The binder covered a surface of the bacterial toxin Y4kP made of two helices, the turn between them and a short strand near the N-terminus. Small and hydrophobic side chains lined the middle of this surface, and charged ones, many of them arginines, stood around its edges.

Target sequence: MRLIWTRRYLRELDAIGVYIAERNPRAAAKVVRAIHQTTARLLSDNPHLGRSGEIEGTRELVVPGLPYIVAYRVTEEQVDIVFVQHAAREWPDDA

Starting binder, a 76-residue minibinder: EDDQEIFNELLTEILDEMVKLLENSDDHVSPEVVAEAFALLARPFENAADNVEDDPEEAKEIFEDALAEIKAIFKQ

Backbone model:
Amino acid sequence: MRLIWTRRYLRELDAIGVYIAERNPRAAAKVVRAIHQTTARLLSDNPHLGRSGEIEGTRELVVPGLPYIVAYRVTEEQVDIVFVQHAAREWPDDA
Amino acid sequence: EDDQEIFNELLTEILDEMVKLLENSDDHVSPEVVAEAFALLARPFENAADNVEDDPEEAKEIFEDALAEIKAIFKQ
Repeated sequence: MRLIWTRRYLRELDAIGVYIAERNPRAAAKVVRAIHQTTARLLSDNPHLGRSGEIEGTRELVVPGLPYIVAYRVTEEQVDIVFVQHAAREWPDDA
Repeated sequence: EDDQEIFNELLTEILDEMVKLLENSDDHVSPEVVAEAFALLARPFENAADNVEDDPEEAKEIFEDALAEIKAIFKQ
């Protein structure tokens, strides 16, 4: 199934890279690559793999092995990758 | 379609090259250099999403230019 990489997803993916680079510059590119490549592989094969998202009409994929969640929508012809965020970012008091 | 496959291939290639650059740059990897590399990706990421369907050759040029700039940063 065709994947559409939205500007919001791409902006947030880049921001994750910047965030990680400040703390662990060697890991930044590897993590960003893993998020993107794993999302592409899993959702091309099984677009219904993620769970129902909190935003109506979305699904959420937890990236295996990483604390990142990718939100996406499935239509009849394509999968729109809407955003990506750190799993803890929705709740500021998760520490 | 072919345009979104081209975009994904370009994105995959630039991320692969960034990983290789970081693996090969043992002595001079700083947070600031890596953060600047990601800042150089922001334009290709956003412009390619807009341009790949209209002008896939321009999207390729934007990615290639960004990659060249990123490689130059790691040569400092």

The binder lay against the toxin with its first two helices and the loop joining them. Nothing here was measured at the bench: the structures were computed, and each outcome reflects how a prediction rated the interface.

The first design carried E23D, which was predicted to be tolerated. Near the end of the binder's first helix, E23 had rested against the target's K30 and formed a salt bridge with it. The shorter aspartate lost the packing but kept the bridge, while binder L22 picked up contact with the target's R26. Either acid seemed able to serve this lysine, and the starting design remained the best so far.

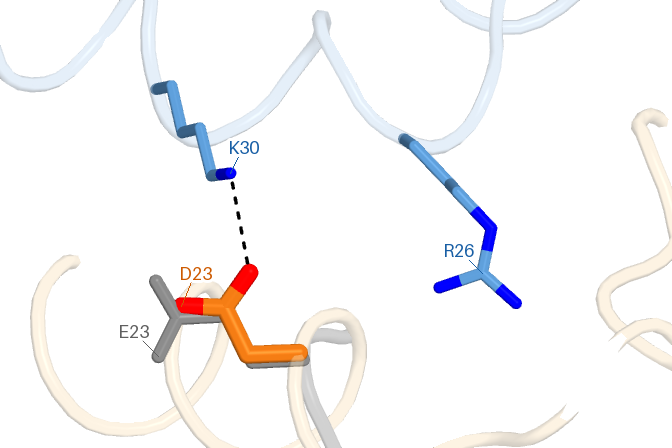
E23D near the target's R26 and K30, with the old side chain in gray, the new one in orange and target residues in blue. In every panel, a dashed line is a polar contact in that particular model; the text follows the consensus of the predictions, so the two can differ.

L11E, in the middle of the first helix, was predicted to be severely damaging. The leucine had packed against the target's H36, and with glutamate in its place the binder could not be docked with any confidence. The likely cause was a charge pushed into a largely nonpolar part of the interface, where it would have to shed water with little in return. The swap was dropped.

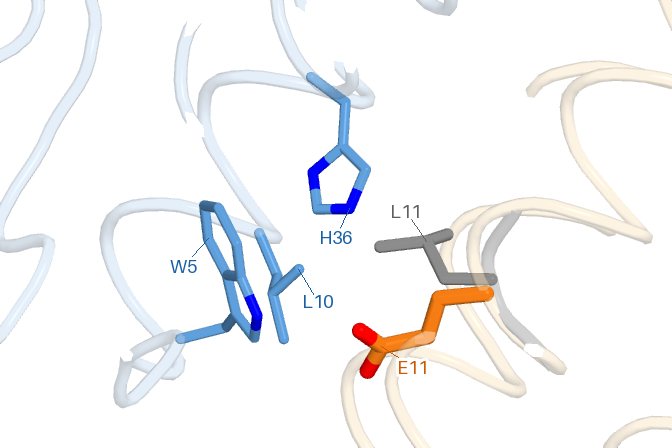
L11E laid onto the earlier design's pose, with the target's W5, L10 and H36.

Swapping F7Y and F38H together was predicted to destabilize the complex greatly. F7, on the first helix, had lain against the target's W5 and L10, while F38, on the second, had reached across the target's D14, G17, A28, A29 and V32. No reliable binding mode emerged for the variant. Both swaps put polar atoms where a plain hydrophobic ring had been, which could explain the loss, but the blame could not be divided between them. Neither was kept.

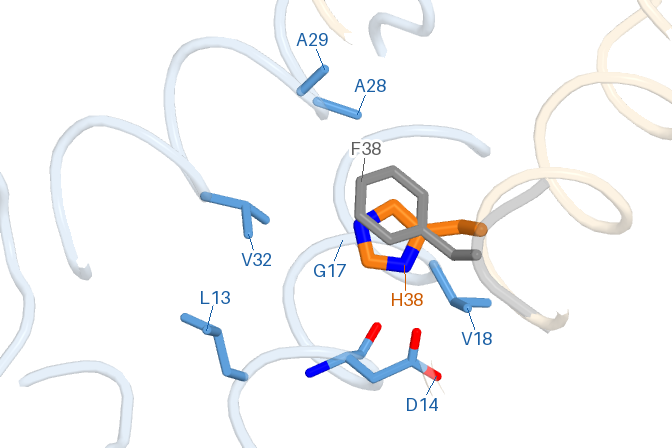
F38H laid onto the earlier design's pose, among target residues including D14, G17, A28, A29 and V32.

Next came A35I on the second helix, a swap predicted to be advantageous. The alanine had only grazed the target's V18 and A21, whereas isoleucine reached far enough to pack against V18 and E22. Binder F38 also gained contact with the target's V18 and gave up A29. The larger hydrophobic side chain probably filled spare room between the helices of the two proteins. This became the best design so far.

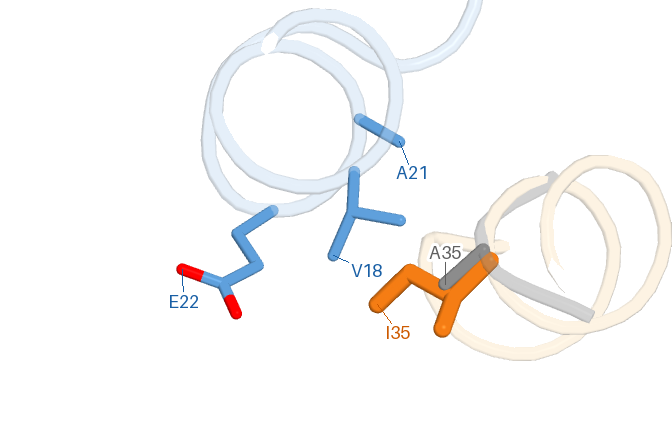
A35I beside the target's V18, A21 and E22.

D3E, at the start of the first helix, left the predicted stability essentially unchanged. Neither acid held a lasting contact with the target, so the extra length apparently had nothing to act on. A salt bridge appeared far away, between binder E46 and the target's R7, without an overall gain, and the swap was not carried forward.

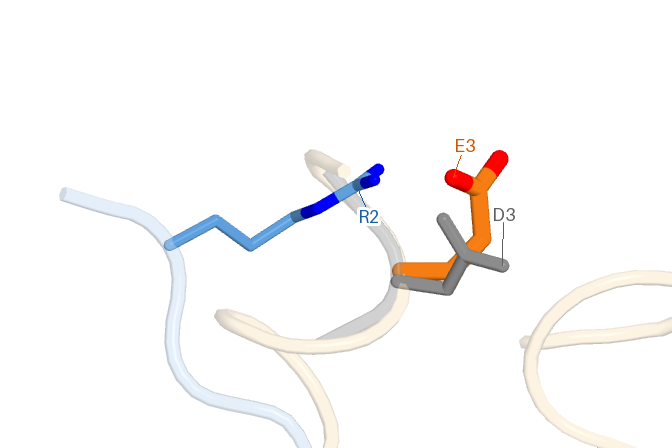
D3E and the target's R2.

The prediction for E46D, on the second helix, was that it would be tolerated. The glutamate had only brushed the target's R7 and R11, and the aspartate formed salt bridges with both. Binder E53 also paired with the target's R2. These additions brought no clear benefit, perhaps because exposed charges are already well satisfied by water. The A35I design stayed in place.

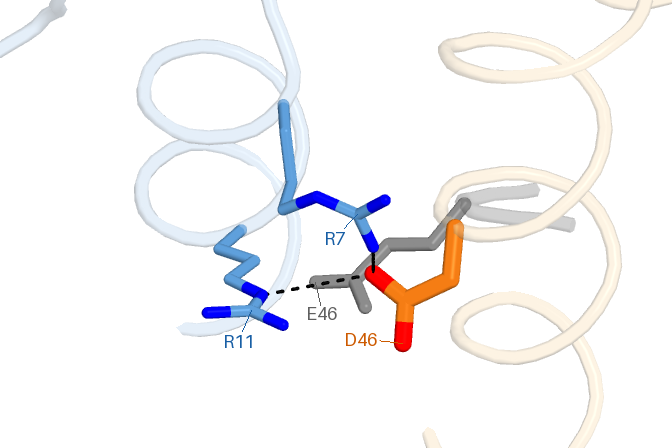
E46D with the target's R7 and R11.

L11I was predicted to stabilize the complex. Where leucine had packed only against the target's H36, isoleucine also met W5 and L10. Binder N8 gained contact with that same tryptophan, while V29 in the binder's loop lost its packing against the target's R26. Taken with the glutamate result, this suggested that position 11 needed a hydrophobic side chain, and that branching close to the backbone suited the site. L11I joined A35I in the best design so far.

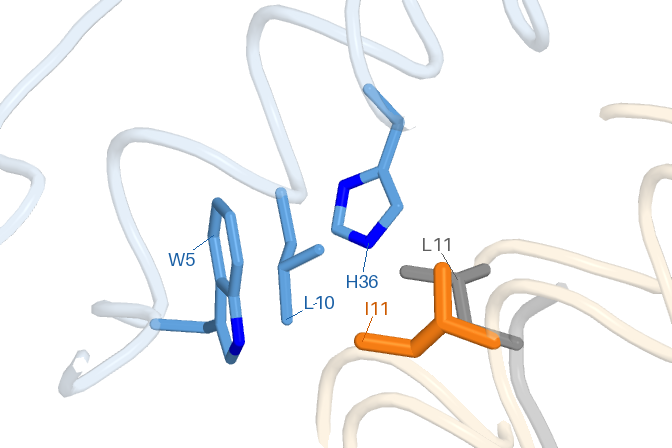
L11I with the target's W5, L10 and H36.

A design combining E23D with P44T was predicted to be advantageous. E23 had only packed against the target's K30 in the preceding model, and D23 formed a salt bridge with it. Position 44, in the second helix, had no persistent target contact as either proline or threonine. Elsewhere, binder D2 paired with the target's R2, Q4 hydrogen-bonded to the backbone of the target's W5, and the backbone of A42 bonded to the target's D14. Binder F7 and I11 lost their packing on that tryptophan, and F45 lost its packing on D14.

Removing a proline restores a backbone NH and may have let the helix settle more favorably. E23D alone had been neutral, but in an earlier background, and P44T was never tried alone, so the gain belonged to the pair. Both swaps were carried forward.

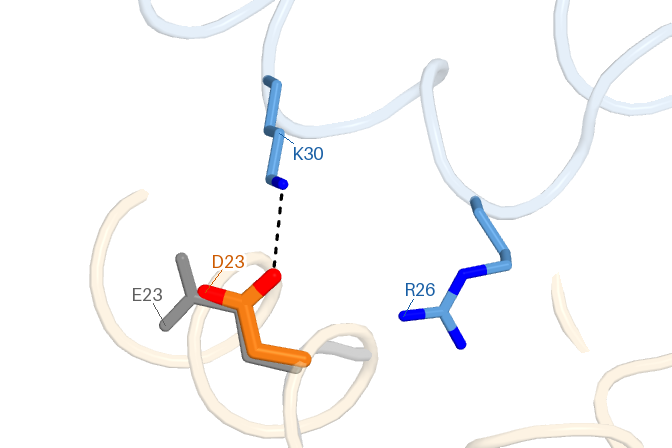
E23D near the target's R26 and K30.

Pairing F38L with E46D, both on the second helix, was predicted to be highly damaging. F38 had covered the target's D14, G17, V18, A28 and V32, but leucine retained only G17 and V32. E46, which by now formed salt bridges with the target's R7 and R11, gave way to an aspartate with just a backbone hydrogen bond involving R7. Binder F7 also came away from the target's L10. Since E46D had been tolerated earlier, the missing ring was the likelier cause, though this design could not establish that. The pair was discarded.

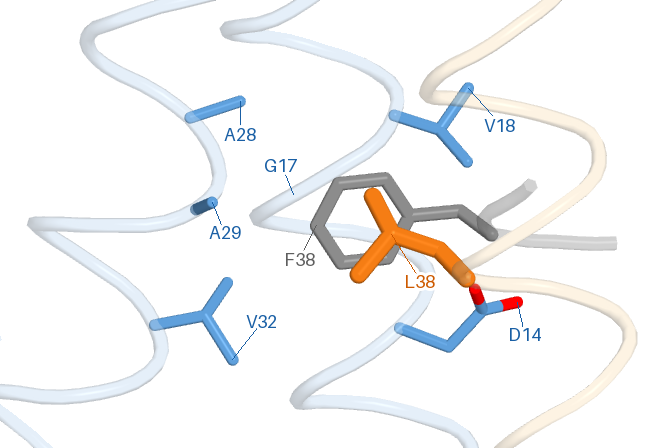
F38L with the target's D14, G17, V18, A28, A29 and V32.

D27P, in the loop between the binder's first two helices, was predicted to be tolerated. The aspartate had made no stable contact, and the proline came only into glancing contact with the target's R26. The loop held that arginine through backbone hydrogen bonds from other residues, which may be why this side chain mattered little. The swap was not retained.

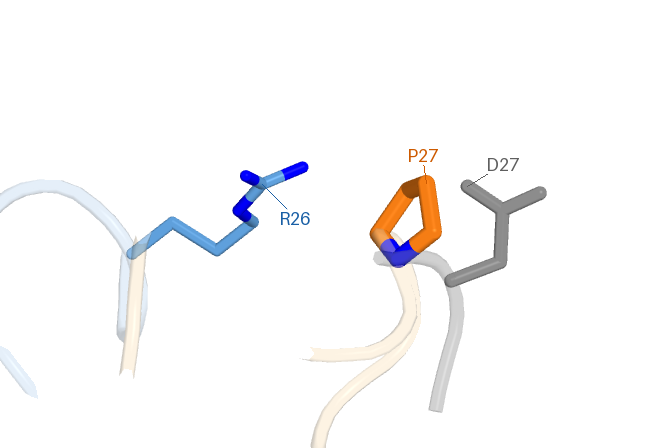
D27P next to the target's R26.

With M18L, on the first helix, the complex was predicted to be about as stable as before. Methionine had scarcely reached the target's A29, while leucine packed against it, and binder T12 gained contact with the target's Q37. Trading one hydrophobic residue for another of similar size evidently added too little to matter, and M18 stayed.

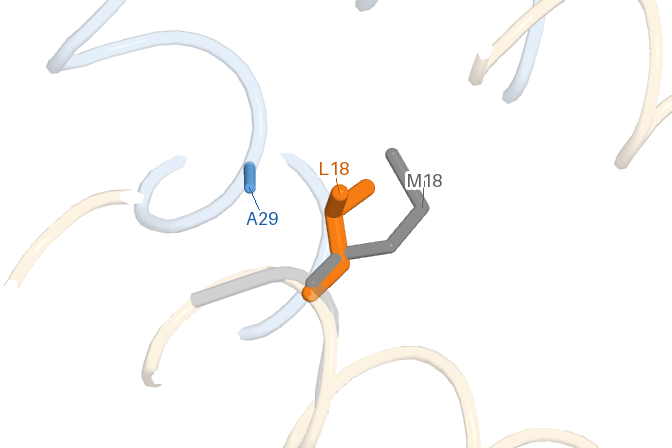
M18L beside the target's A29.

On its own, F38L was predicted to destabilize the complex sharply. Leucine packed only against the target's G17, losing the ring's contacts with D14, V18, A28 and V32. At the binder's N-terminal end, D3 and Q4 lost contact with the target's R2, and F7 with L10. New contacts from binder T12, M18 and D27 did not compensate. This swap was therefore enough for a large predicted loss without E46D. The target's glycine and alanines probably left a hollow that a broad, flat ring could fill and leucine could not. F38 was kept.

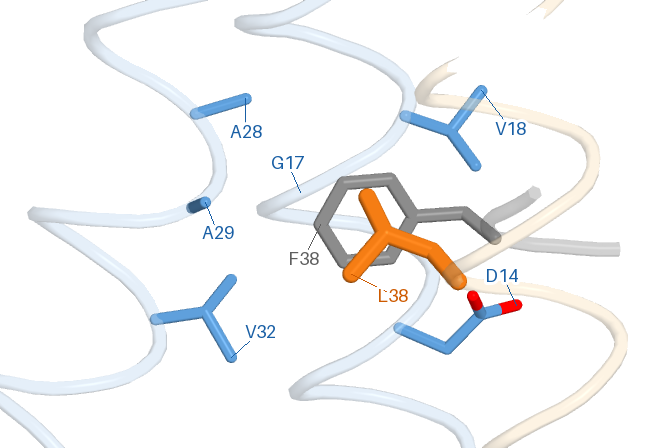
F38L with the target's D14, G17, V18, A28, A29 and V32.

A42L, a turn further along the second helix, was predicted to be tolerated. Like alanine, leucine packed against the target's D14 and kept the backbone hydrogen bond to it, and it also reached the target's R11. However, binder E46 lost its salt bridges to R7 and R11, and binder I11 lost contact with the target's L10. The gains and losses may have cancelled, and the best design so far did not change.

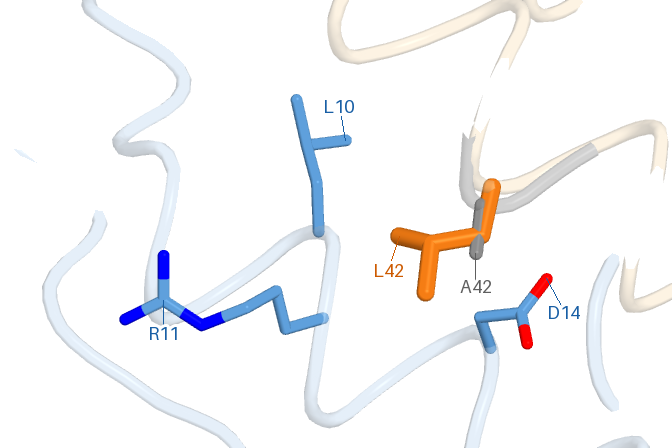
A42L with the target's L10, R11 and D14.

The combination of N8S and F63N was predicted to be damaging. On the first helix, serine preserved both the asparagine's packing against the target's W5 and its hydrogen bond to H36, although binder L15 lost contact with that histidine. Position 63, on the third helix, had no regular target contact before or after. The contacts did not readily explain the outcome. Replacing a phenylalanine with a polar residue may have weakened the binder's own core, but neither swap was tested alone, and both were dropped.

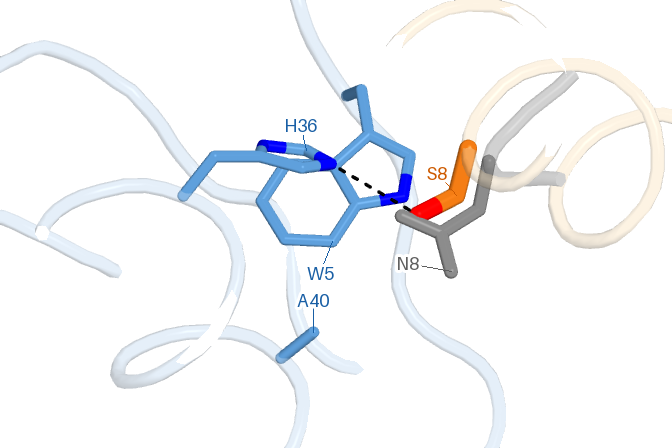
N8S with the target's W5, H36 and A40.

A42G made no appreciable difference to the prediction. Glycine lost the alanine's packing against the target's D14 but kept the backbone hydrogen bond. Binder F7 regained the target's W5, while Q4 lost contact with the target's R2 and F38 with V18. With glycine, alanine and leucine all faring alike, side-chain size seemed unimportant at position 42. The alanine remained.

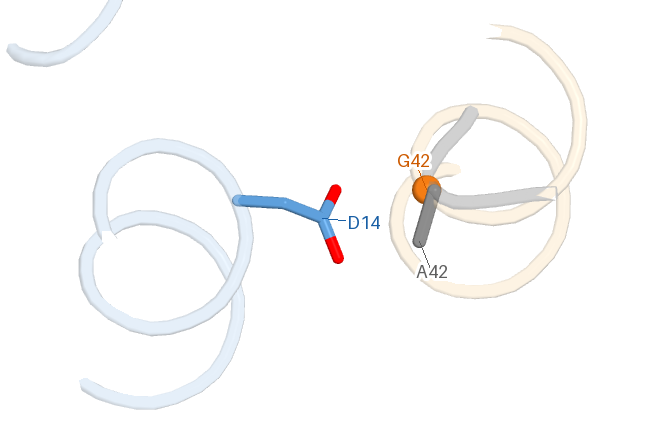
A42G beside the target's D14.

D2E together with V19E was predicted to destabilize the complex. At the binder's N-terminus, D2 had packed against the target's R2 and formed a salt bridge with it, whereas E2 made no sustained contact. On the first helix, V19 had packed against the target's A29, K30 and R33. Glutamate kept K30 and R33 and added a salt bridge to the latter, but lost A29. Binder D3, Q4 and N8 also lost their polar contacts with the target's R2, W5 and H36, respectively, though N8 found the backbone of L3. A loosened N-terminal end or a charge in place of hydrophobic packing could each have contributed. Neither swap was kept.

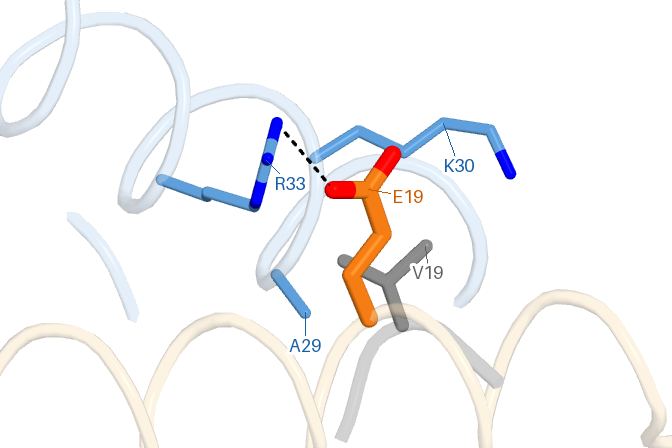
V19E with the target's A29, K30 and R33.

The best design overall carried L11I, E23D, A35I and P44T. It was predicted to form a far more stable complex than the starting binder, and its interface was modelled with confidence.

Final binder sequence: EDDQEIFNELITEILDEMVKLLDNSDDHVSPEVVIEAFALLARTFENAADNVEDDPEEAKEIFEDALAEIKAIFKQ

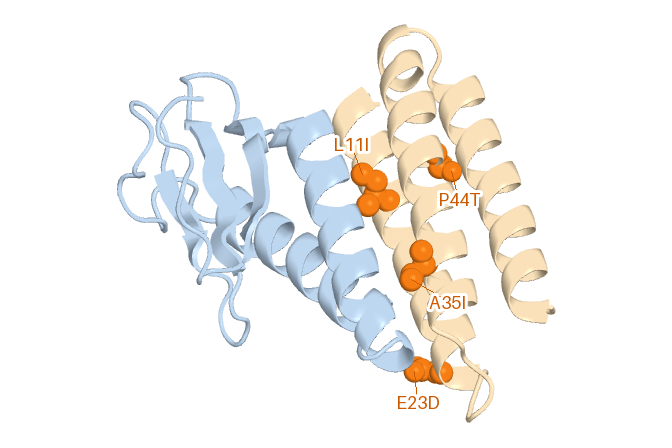
The whole final complex, with the target in pale blue, the binder in pale orange and the side chains that differ from the start as orange spheres.

For this target, the predictions favored a well-fitted hydrophobic center. That meant phenylalanine at binder position 38 over the target's G17, V18, A28 and V32, isoleucine at 35 against V18 and E22, and isoleucine at 11 against L10 and H36. Binder F7, L15, V19, V34 and F45 extended this packing in the model, although none was varied alone. Around it, acids at binder positions 2, 3, 16, 23, 46 and 50 met the target's arginines and lysine, and backbone groups at 22, 25 and 26 held the target's R26. Exchanging one acid for another at 3, 23 or 46 did little by itself, and positions 18, 27 and 42 accepted the alternatives tried. Threonine at 44 was favored over proline in the company of D23.

The predictions argued most clearly against a negative charge at position 11 and against shrinking F38 to leucine. They also disfavored the pairs F7Y with F38H, N8S with F63N, and D2E with V19E, each of which made a hydrophobic position more polar, though the responsible swap in each pair remained uncertain.